# Tuning a helical minibinder against tobacco pathogenesis-related protein R

The starting design was an 84-residue helical minibinder that sat against the strands and loops of pathogenesis-related protein R major form, from Nicotiana tabacum. All structures and binding effects described here were computed, and none was measured.

Target sequence: ATFDIVNKCTYTVWAAASPGGGRRLDSGQSWSINVNPGTVQARIWGRTNCNFDGSGRGNCETGDCNGMLECQGYGKAPNTLAEFALNQPNQDFVDISLVDGFNIPMEFSPTNGGCRNLRCTAPINEQCPAQLKTQGGCNNPCTVIKTNEYCCTNGPGSCGPTDLSRFFKERCPDAYSYPQDDPTSLFTCPSGTNYRVVFCP

Starting binder: MTRLEQFENEEFLENFLEEVKEFYKDHGLDSALNKYDVEELKELFKKDPKKFAKLIYKVLSKNGYLEKKYKFFIRDMKIFLENQ

The predicted pose of the binder on its target:
């Protein structure tokens, strides 16, 4: 599948993909990547306020992946995530997740309109509860508080929505707000769909 | 793609194993991975992918955060084990 990654923010975003690597996108720039059929546990996100040297080593304020321009794994919270699993086997699974926090507004949508457009564009950073605020983003309570109530660590089904997860869910109803939010957060597209991920749509 | 093909990328596998071990440590939780360092787990994947899959499946599926985060790896490991 092809993923068109577009930066419509007024600020630079260092796009990241696992698989795919990473790339600087100044305002208005795009990056197209191909993801192999059958790929699972894949993510696309944006990183903010990065500084990289000529070898592609440095750091980012949000979404940093071990200081590498070209990510080889996942980023560090907070980061708004586009998540996907392709060809499983006759459909793709797609979501936006805030379980690892929010940094950049995002749209994750099919390029051909064959399934749901996913959006999380509410002013989450501006409205972030004080206890969840961090530099450049808004943490999920699981990241900060680390208890079963927020992380579901005692097992699947051991937790439910909380006032803090509802902050996210009310603003981005299609996005995961806590780990067991599947029924309202995980969607499908036909196998072979191509996608667009837009920062600041 | 084979069920475990993404773990054949050694850097991805290393980062994955470190993330899982770090999650348990950060939350003050015990996991079956505590007995192994990352290099031992990488060797286990190479030598005995069935034993590796059983171990990781158990570790990931026990925990609701990790179950969400690694949902499709859990599914792939389950299918791999069912076909052995």
């Amino acid at each position: 599948a092809t993923f068109d990654i577009v930066n419509k923010c007024t600020y630079t975003v260092w796009a990241a993909a696992s698989p795919g690597g990473g790339r600087r996108l100044d305002s208005g720039q795009s990056w197209s990547i191909n993801v192999n059929p059958g790929t699972v546990q894949a993510r696309i996100w944006g990183r903010t306020n990065c500084n990289f040297d000529g070898s592609g080593r440095g750091n980012c304020e949000t979404g940093d992946c071990n200081g590498m321009l070209e990510c080889q794994g996942y980023g560090k919270a907070p980061n708004t995530l586009a998540e996907f699993a392709l060809n499983q086997p006759n459909q793709d699974f797609v979501d936006i997740s805030l379980v690892d926090g929010f940094n950049i507004p995002m749209e994750f949508s099919p390029t051909n309109g064959g399934c749901r457009n996913l959006r999380c564009t509410a002013p989450i950073n501006e409205q972030c509860p004080a206890q969840l605020k961090t530099q450049g983003g808004c943490n999920n309570p699981c990241t900060v508080i680390k208890t079963n109530e927020y992380c579901c660590t005692n097992g699947p089904g051991s937790c439910g929505p909380t006032d803090l997860s509802r902050f996210f869910k009310e603003r981005c109803p299609d996005a995961y707000s806590y780990p067991q939010d599947d029924p309202t957060s995980l969607f499908t597209c036909p196998s072979g769909t191509n996608y667009r991920v837009v920062f600041c749509p | 793609m084979t069920r475990l093909e993404q773990f054949e990328n050694e850097e991805f596998l290393e980062n994955f194993l470190e993330e899982v071990k770090e999650f348990y440590k950060d939350h003050g939780l015990d996991s079956a991975l505590n007995k192994y360092d990352v290099e031992e787990l990488k060797e286990l994947f190479k030598k005995d992918p069935k034993k590796f899959a059983k171990l990781i499946y158990k570790v990931l599926s026990k925990n609701g955060y990790l179950e969400k985060k690694y949902k499709f790896f859990i599914r792939d490991m389950k299918i791999f084990l069912e076909n052995q």

Binder helix 5 supplied most of the interface. Its G64 and Y65 hydrogen-bonded to the backbone of target C152 and C151, K68 paired with target E83, and F72 rested on target V40, Q41, A85 and F93. Helix 2 reached target Q72, Y74, K146 and T153, while the N-terminal region lay against target G38 to V40.

Each mutant was built on, and compared with, the best design so far, called the template. Substitutions always refer to the binder.

## Helix 2 and helix 5

N15S+E19W+H27V+G64W underperformed the starting design by a wide margin in silico and yielded no reliable pose. G64 had used its backbone to hydrogen-bond with target C152 and Q180. Tryptophan may not fit where the main chains approach so closely, although its effect was not isolated.

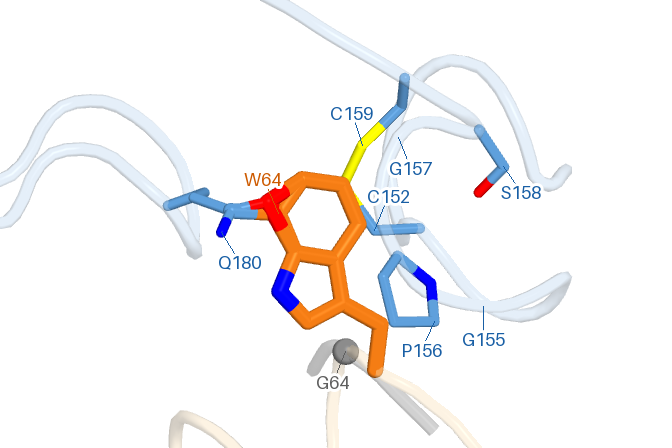
G64W near target C152, P156 and Q180, with the old residue in gray, the new side chain in orange and target residues in blue. In every panel, a dashed line is a polar contact in that particular model; the discussion ignores those that don't recur across predictions.

L29Q+K68H+I74V was expected to reduce affinity. H68 gave up lysine's salt bridge to target E83 and hydrogen bond to S97, instead touching target V99 and bonding to the P179 backbone. Q29 only grazed target T153, where leucine had packed, and position 74 made no lasting contact either way.

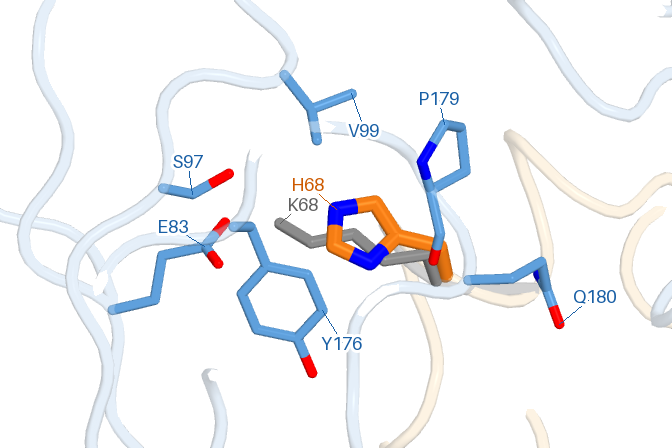
K68H among target E83, S97, V99 and P179.

With K62Q+E67M+F72Q, predicted affinity fell sharply, and the binder could not be placed with confidence. K62 had been peripheral and E67 had leaned on target P156. Putting a polar amide where F72 had covered the nonpolar target A85 and F93 seemed the likeliest cause.

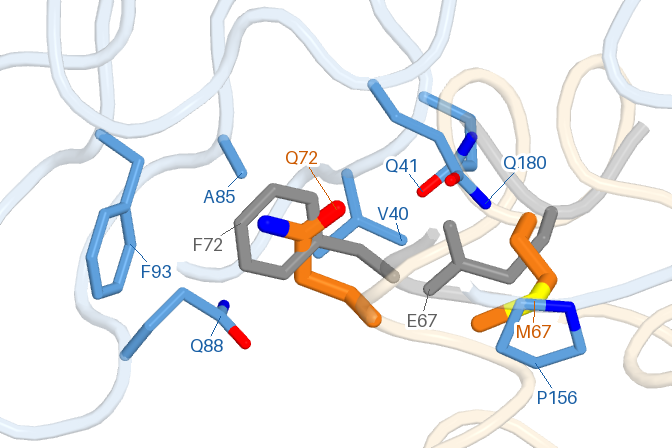
F72Q and E67M with target V40, A85, F93 and P156.

N15F+L29Q left computed affinity about the same, so the starting design remained the template. F15 exchanged a hydrogen bond to the target Q72 backbone for packing on target G73 and Y74. Meanwhile, binder E19 lost target Y74 and Q29 loosened from target T153, so gains and losses may have cancelled.

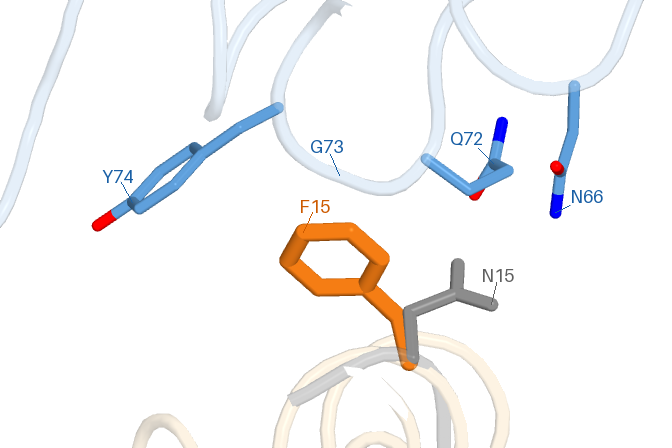
N15F beside target N66, Q72, G73 and Y74.

E11L+H27V+K62S+K68H slightly outperformed the starting design in silico and became the template. V27 kept target K146 and added T153, L11 stayed on target Q72, and S62 remained marginal. H68 again lacked the salt bridge, but this time retained its bond to target S97 while adding V99. The more hydrophobic helix 2 may have helped.

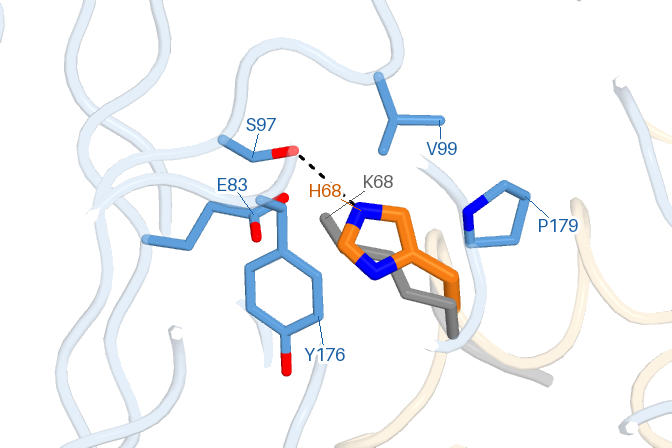
K68H with target E83, S97, V99 and Y176.

N15F+L29Q, tried on this new template, was expected to enhance affinity slightly and was carried forward. The F15 ring now lay on target N66, M68 and Q72, replacing asparagine's hydrogen bonds. Q29 both packed against target T153 and bonded to its backbone. The same pair thus made different contacts in a different background, which may explain the changed outcome.

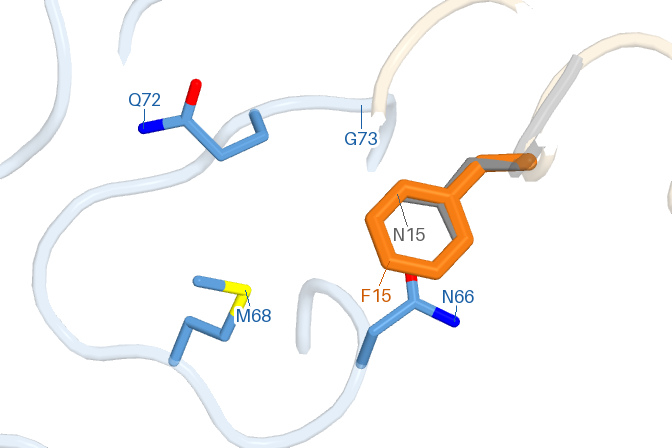
N15F next to target N66, M68 and Q72.

## Helix 5 against the target's strands

L11N+K71S+F72I was predicted to reduce affinity greatly. N11 still met target Q72, but S71 lost the salt bridges that lysine had made with target E83 and D95. I72 touched target V40 and Q41 without reaching F84, A85 or F93. Losing both charge pairing and aromatic packing probably weakened the centre of the interface.

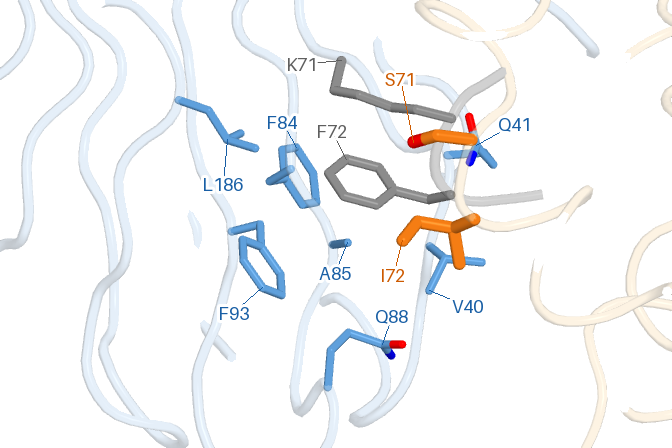
F72I and K71S facing target Q41, F84, A85 and F93.

E22D+H68K performed on a par with the template in silico and was not kept. Position 22 stayed off the target. K68 regained the salt bridge to target E83, but came close to the positive target R43 and lost V99, plausibly an even trade.

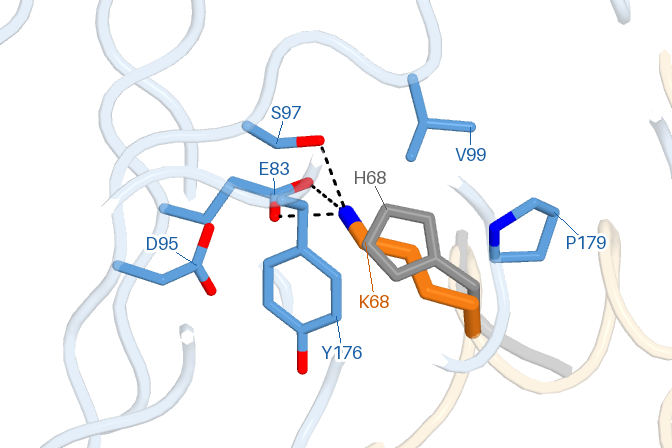
H68K near target E83, D95, S97 and V99.

For E19Y+F72E, the prediction was a large loss of affinity. Position 19 went from brushing target Y74 to no persistent contact. E72 hydrogen-bonded to target Q41 and still touched A85, but lost F84 and F93. A carboxylate appeared to be a poor replacement for a ring on this nonpolar patch.

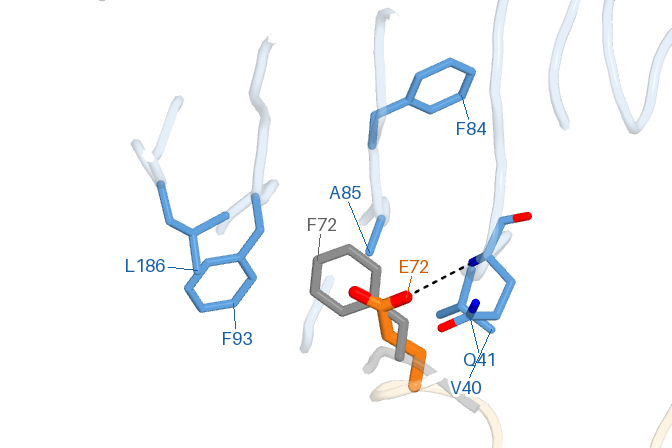
F72E with target Q41, F84, A85 and F93.

## The N-terminus and positions outside the interface

R3M+D37T+K50V outperformed the template in silico and replaced it. M3 only just reached target V40, and positions 37 and 50 had no steady contact before or after, so their own contacts did not explain the gain. Binder M1, however, newly packed on target P19 and made backbone hydrogen bonds with target T39 and V40, suggesting a better-seated N-terminus.

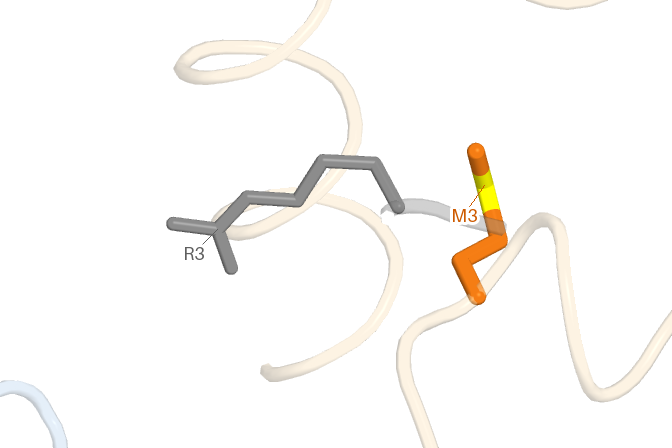
R3M, with the old binder laid onto the new pose and no target residue close enough to draw.

Y24L+P49K made little difference to predicted affinity, and the template stood. Neither position engaged the target in either form. Elsewhere, binder K71 gained a salt bridge to target D182 while Q29 let go of target T153.

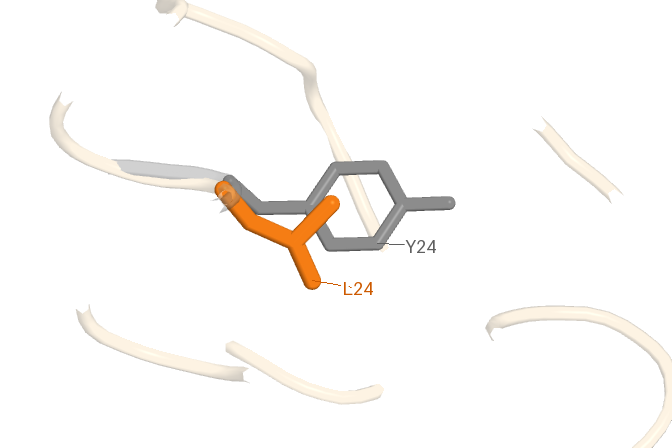
Y24L, with no target residue near enough to show.

## Around target Q41 and the Q72 to Y74 loop

F15L+N63Y+K71Y+F73Q fell far below the template in silico, with no dependable binding pose. It removed the K71 charge that had paired with target E83 and D95, the F73 ring from target V40 and Q41, and the F15 ring from target M68. Any of these losses could have mattered, as could extra bulk at the lightly contacting position 63.

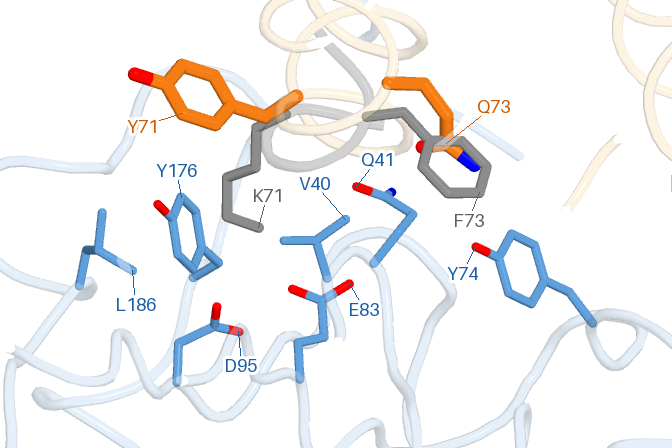
K71Y and F73Q with target V40, Q41, E83 and D95.

Lower affinity was expected for E14K+F15E+Y70F. Position 14 stayed clear of the target, and F70 kept tyrosine's packing on target Q41 and Y74. E15 hydrogen-bonded to target N66 and the G73 backbone but surrendered the ring's packing. Those bonds may not have repaid the cost of taking a charge partly out of water.

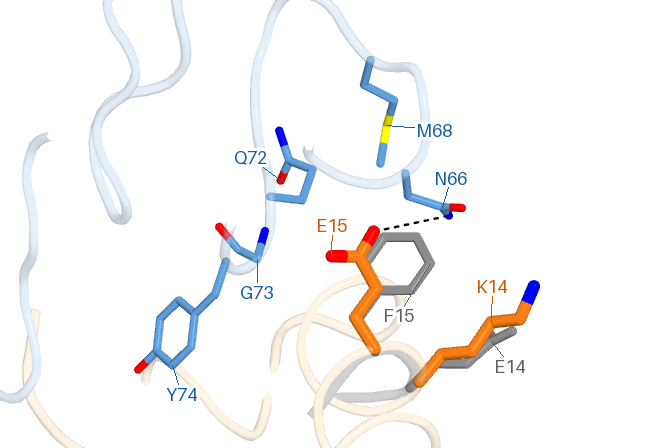
F15E and E14K beside target N66, M68, Q72 and G73.

T2Y+L11Y+K69D+F73V underperformed heavily in silico, and the pose shifted. D69 formed a salt bridge with target R43, but lost lysine's bridge to target D100 and approached the negative target E83. Y11 left target Q72, and V73 lost target V40. Although Y2 picked up target P37 and G38, binder M1 lost its anchoring. Relieving one charge repulsion had apparently introduced another.

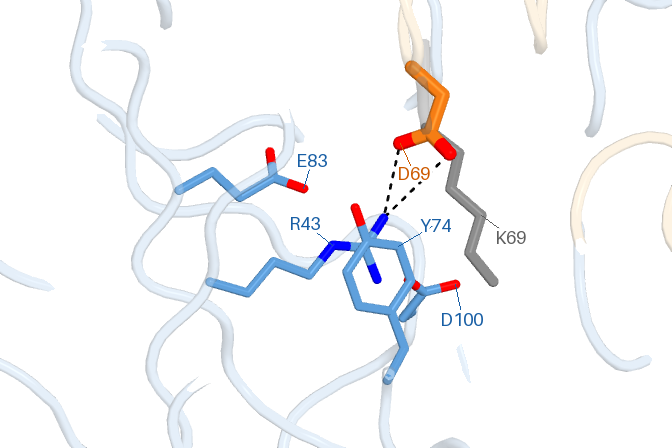
K69D among target R43, Y74, E83 and D100.

## The first residues and the site near target Y176

M1Q+Q6M+H68E+F72M was expected to reduce affinity. Q1 kept the backbone bonds but lost target P19, and M6 swapped a hydrogen bond to target V40 for packing. E68 lost the bond to target S97 and sat near E83, where repulsion was likely. M72 retained target A85 and F93, though not F84, perhaps explaining why this mutant suffered less than the other F72 variants.

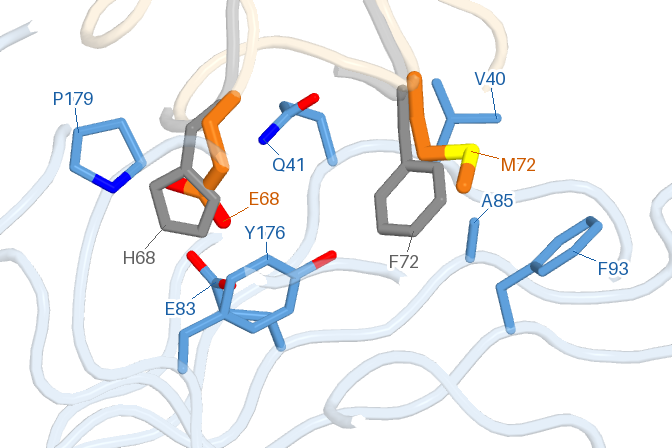
F72M and H68E with target E83, A85, F93 and Y176.

M1S+M3I+L11M+R75V underperformed the template in silico. S1 preserved the backbone bonds without covering target P19, and V75 lost arginine's hydrogen bond to target Q88. I3 remained marginal, while M11 added target M68, seemingly too little to compensate.

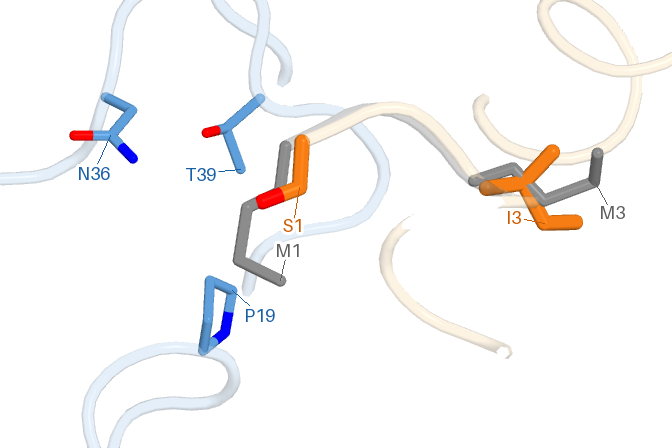
M1S and M3I near target P19, N36 and T39.

F12S+H68L left predicted affinity essentially unchanged and was not adopted. S12 traded packing on target G73 and Y74 for a hydrogen bond to the target Q72 backbone. L68 gave up the bond to target S97 and lay against target C152, P179 and Q180, suggesting that this position did not require a polar side chain.

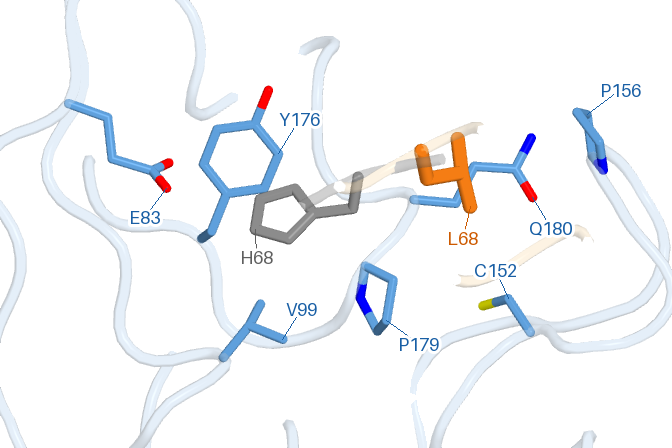
H68L with target V99, C152, P179 and Q180.

## The whole interface

The best design was the R3M+D37T+K50V mutant, which also inherited E11L+H27V+K62S+K68H and N15F+L29Q. It far outperformed the starting design in silico, with a confidently predicted interface.

Final binder: MTMLEQFENELFLEFFLEEVKEFYKDVGQDSALNKYTVEELKELFKKDPVKFAKLIYKVLSSNGYLEHKYKFFIRDMKIFLENQ

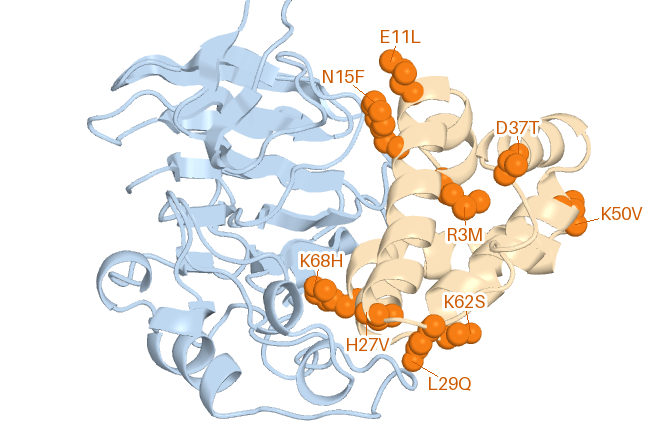
The final complex, with the target in pale blue, the binder in pale orange and side chains that differ from the start as orange spheres.

The predictions favored keeping the helix 5 core: phenylalanine at 72 on target F84, A85 and F93, another at 73 on target V40 and Q41, and lysines at 69 and 71 facing target D100, E83 and D95. G64 and Y65 supplied backbone bonds to target C152 and C151. Position 68 was more forgiving, accommodating histidine, lysine or leucine in suitable backgrounds.

Around that core, the predictions favored methionine at position 1 against target P19, hydrophobic L11, F15 and V27 along helix 2, and hydrogen-bonding Q29 and R75 facing target T153 and Q88. They argued against bulk at 64, acidic residues at 15, 68 or 69, and removal of the charge at 71. Because substitutions always came in groups, these preferences remained inferences. The most consistent warning concerned F72: every mutant that gave up its aromatic ring was expected to bind more weakly.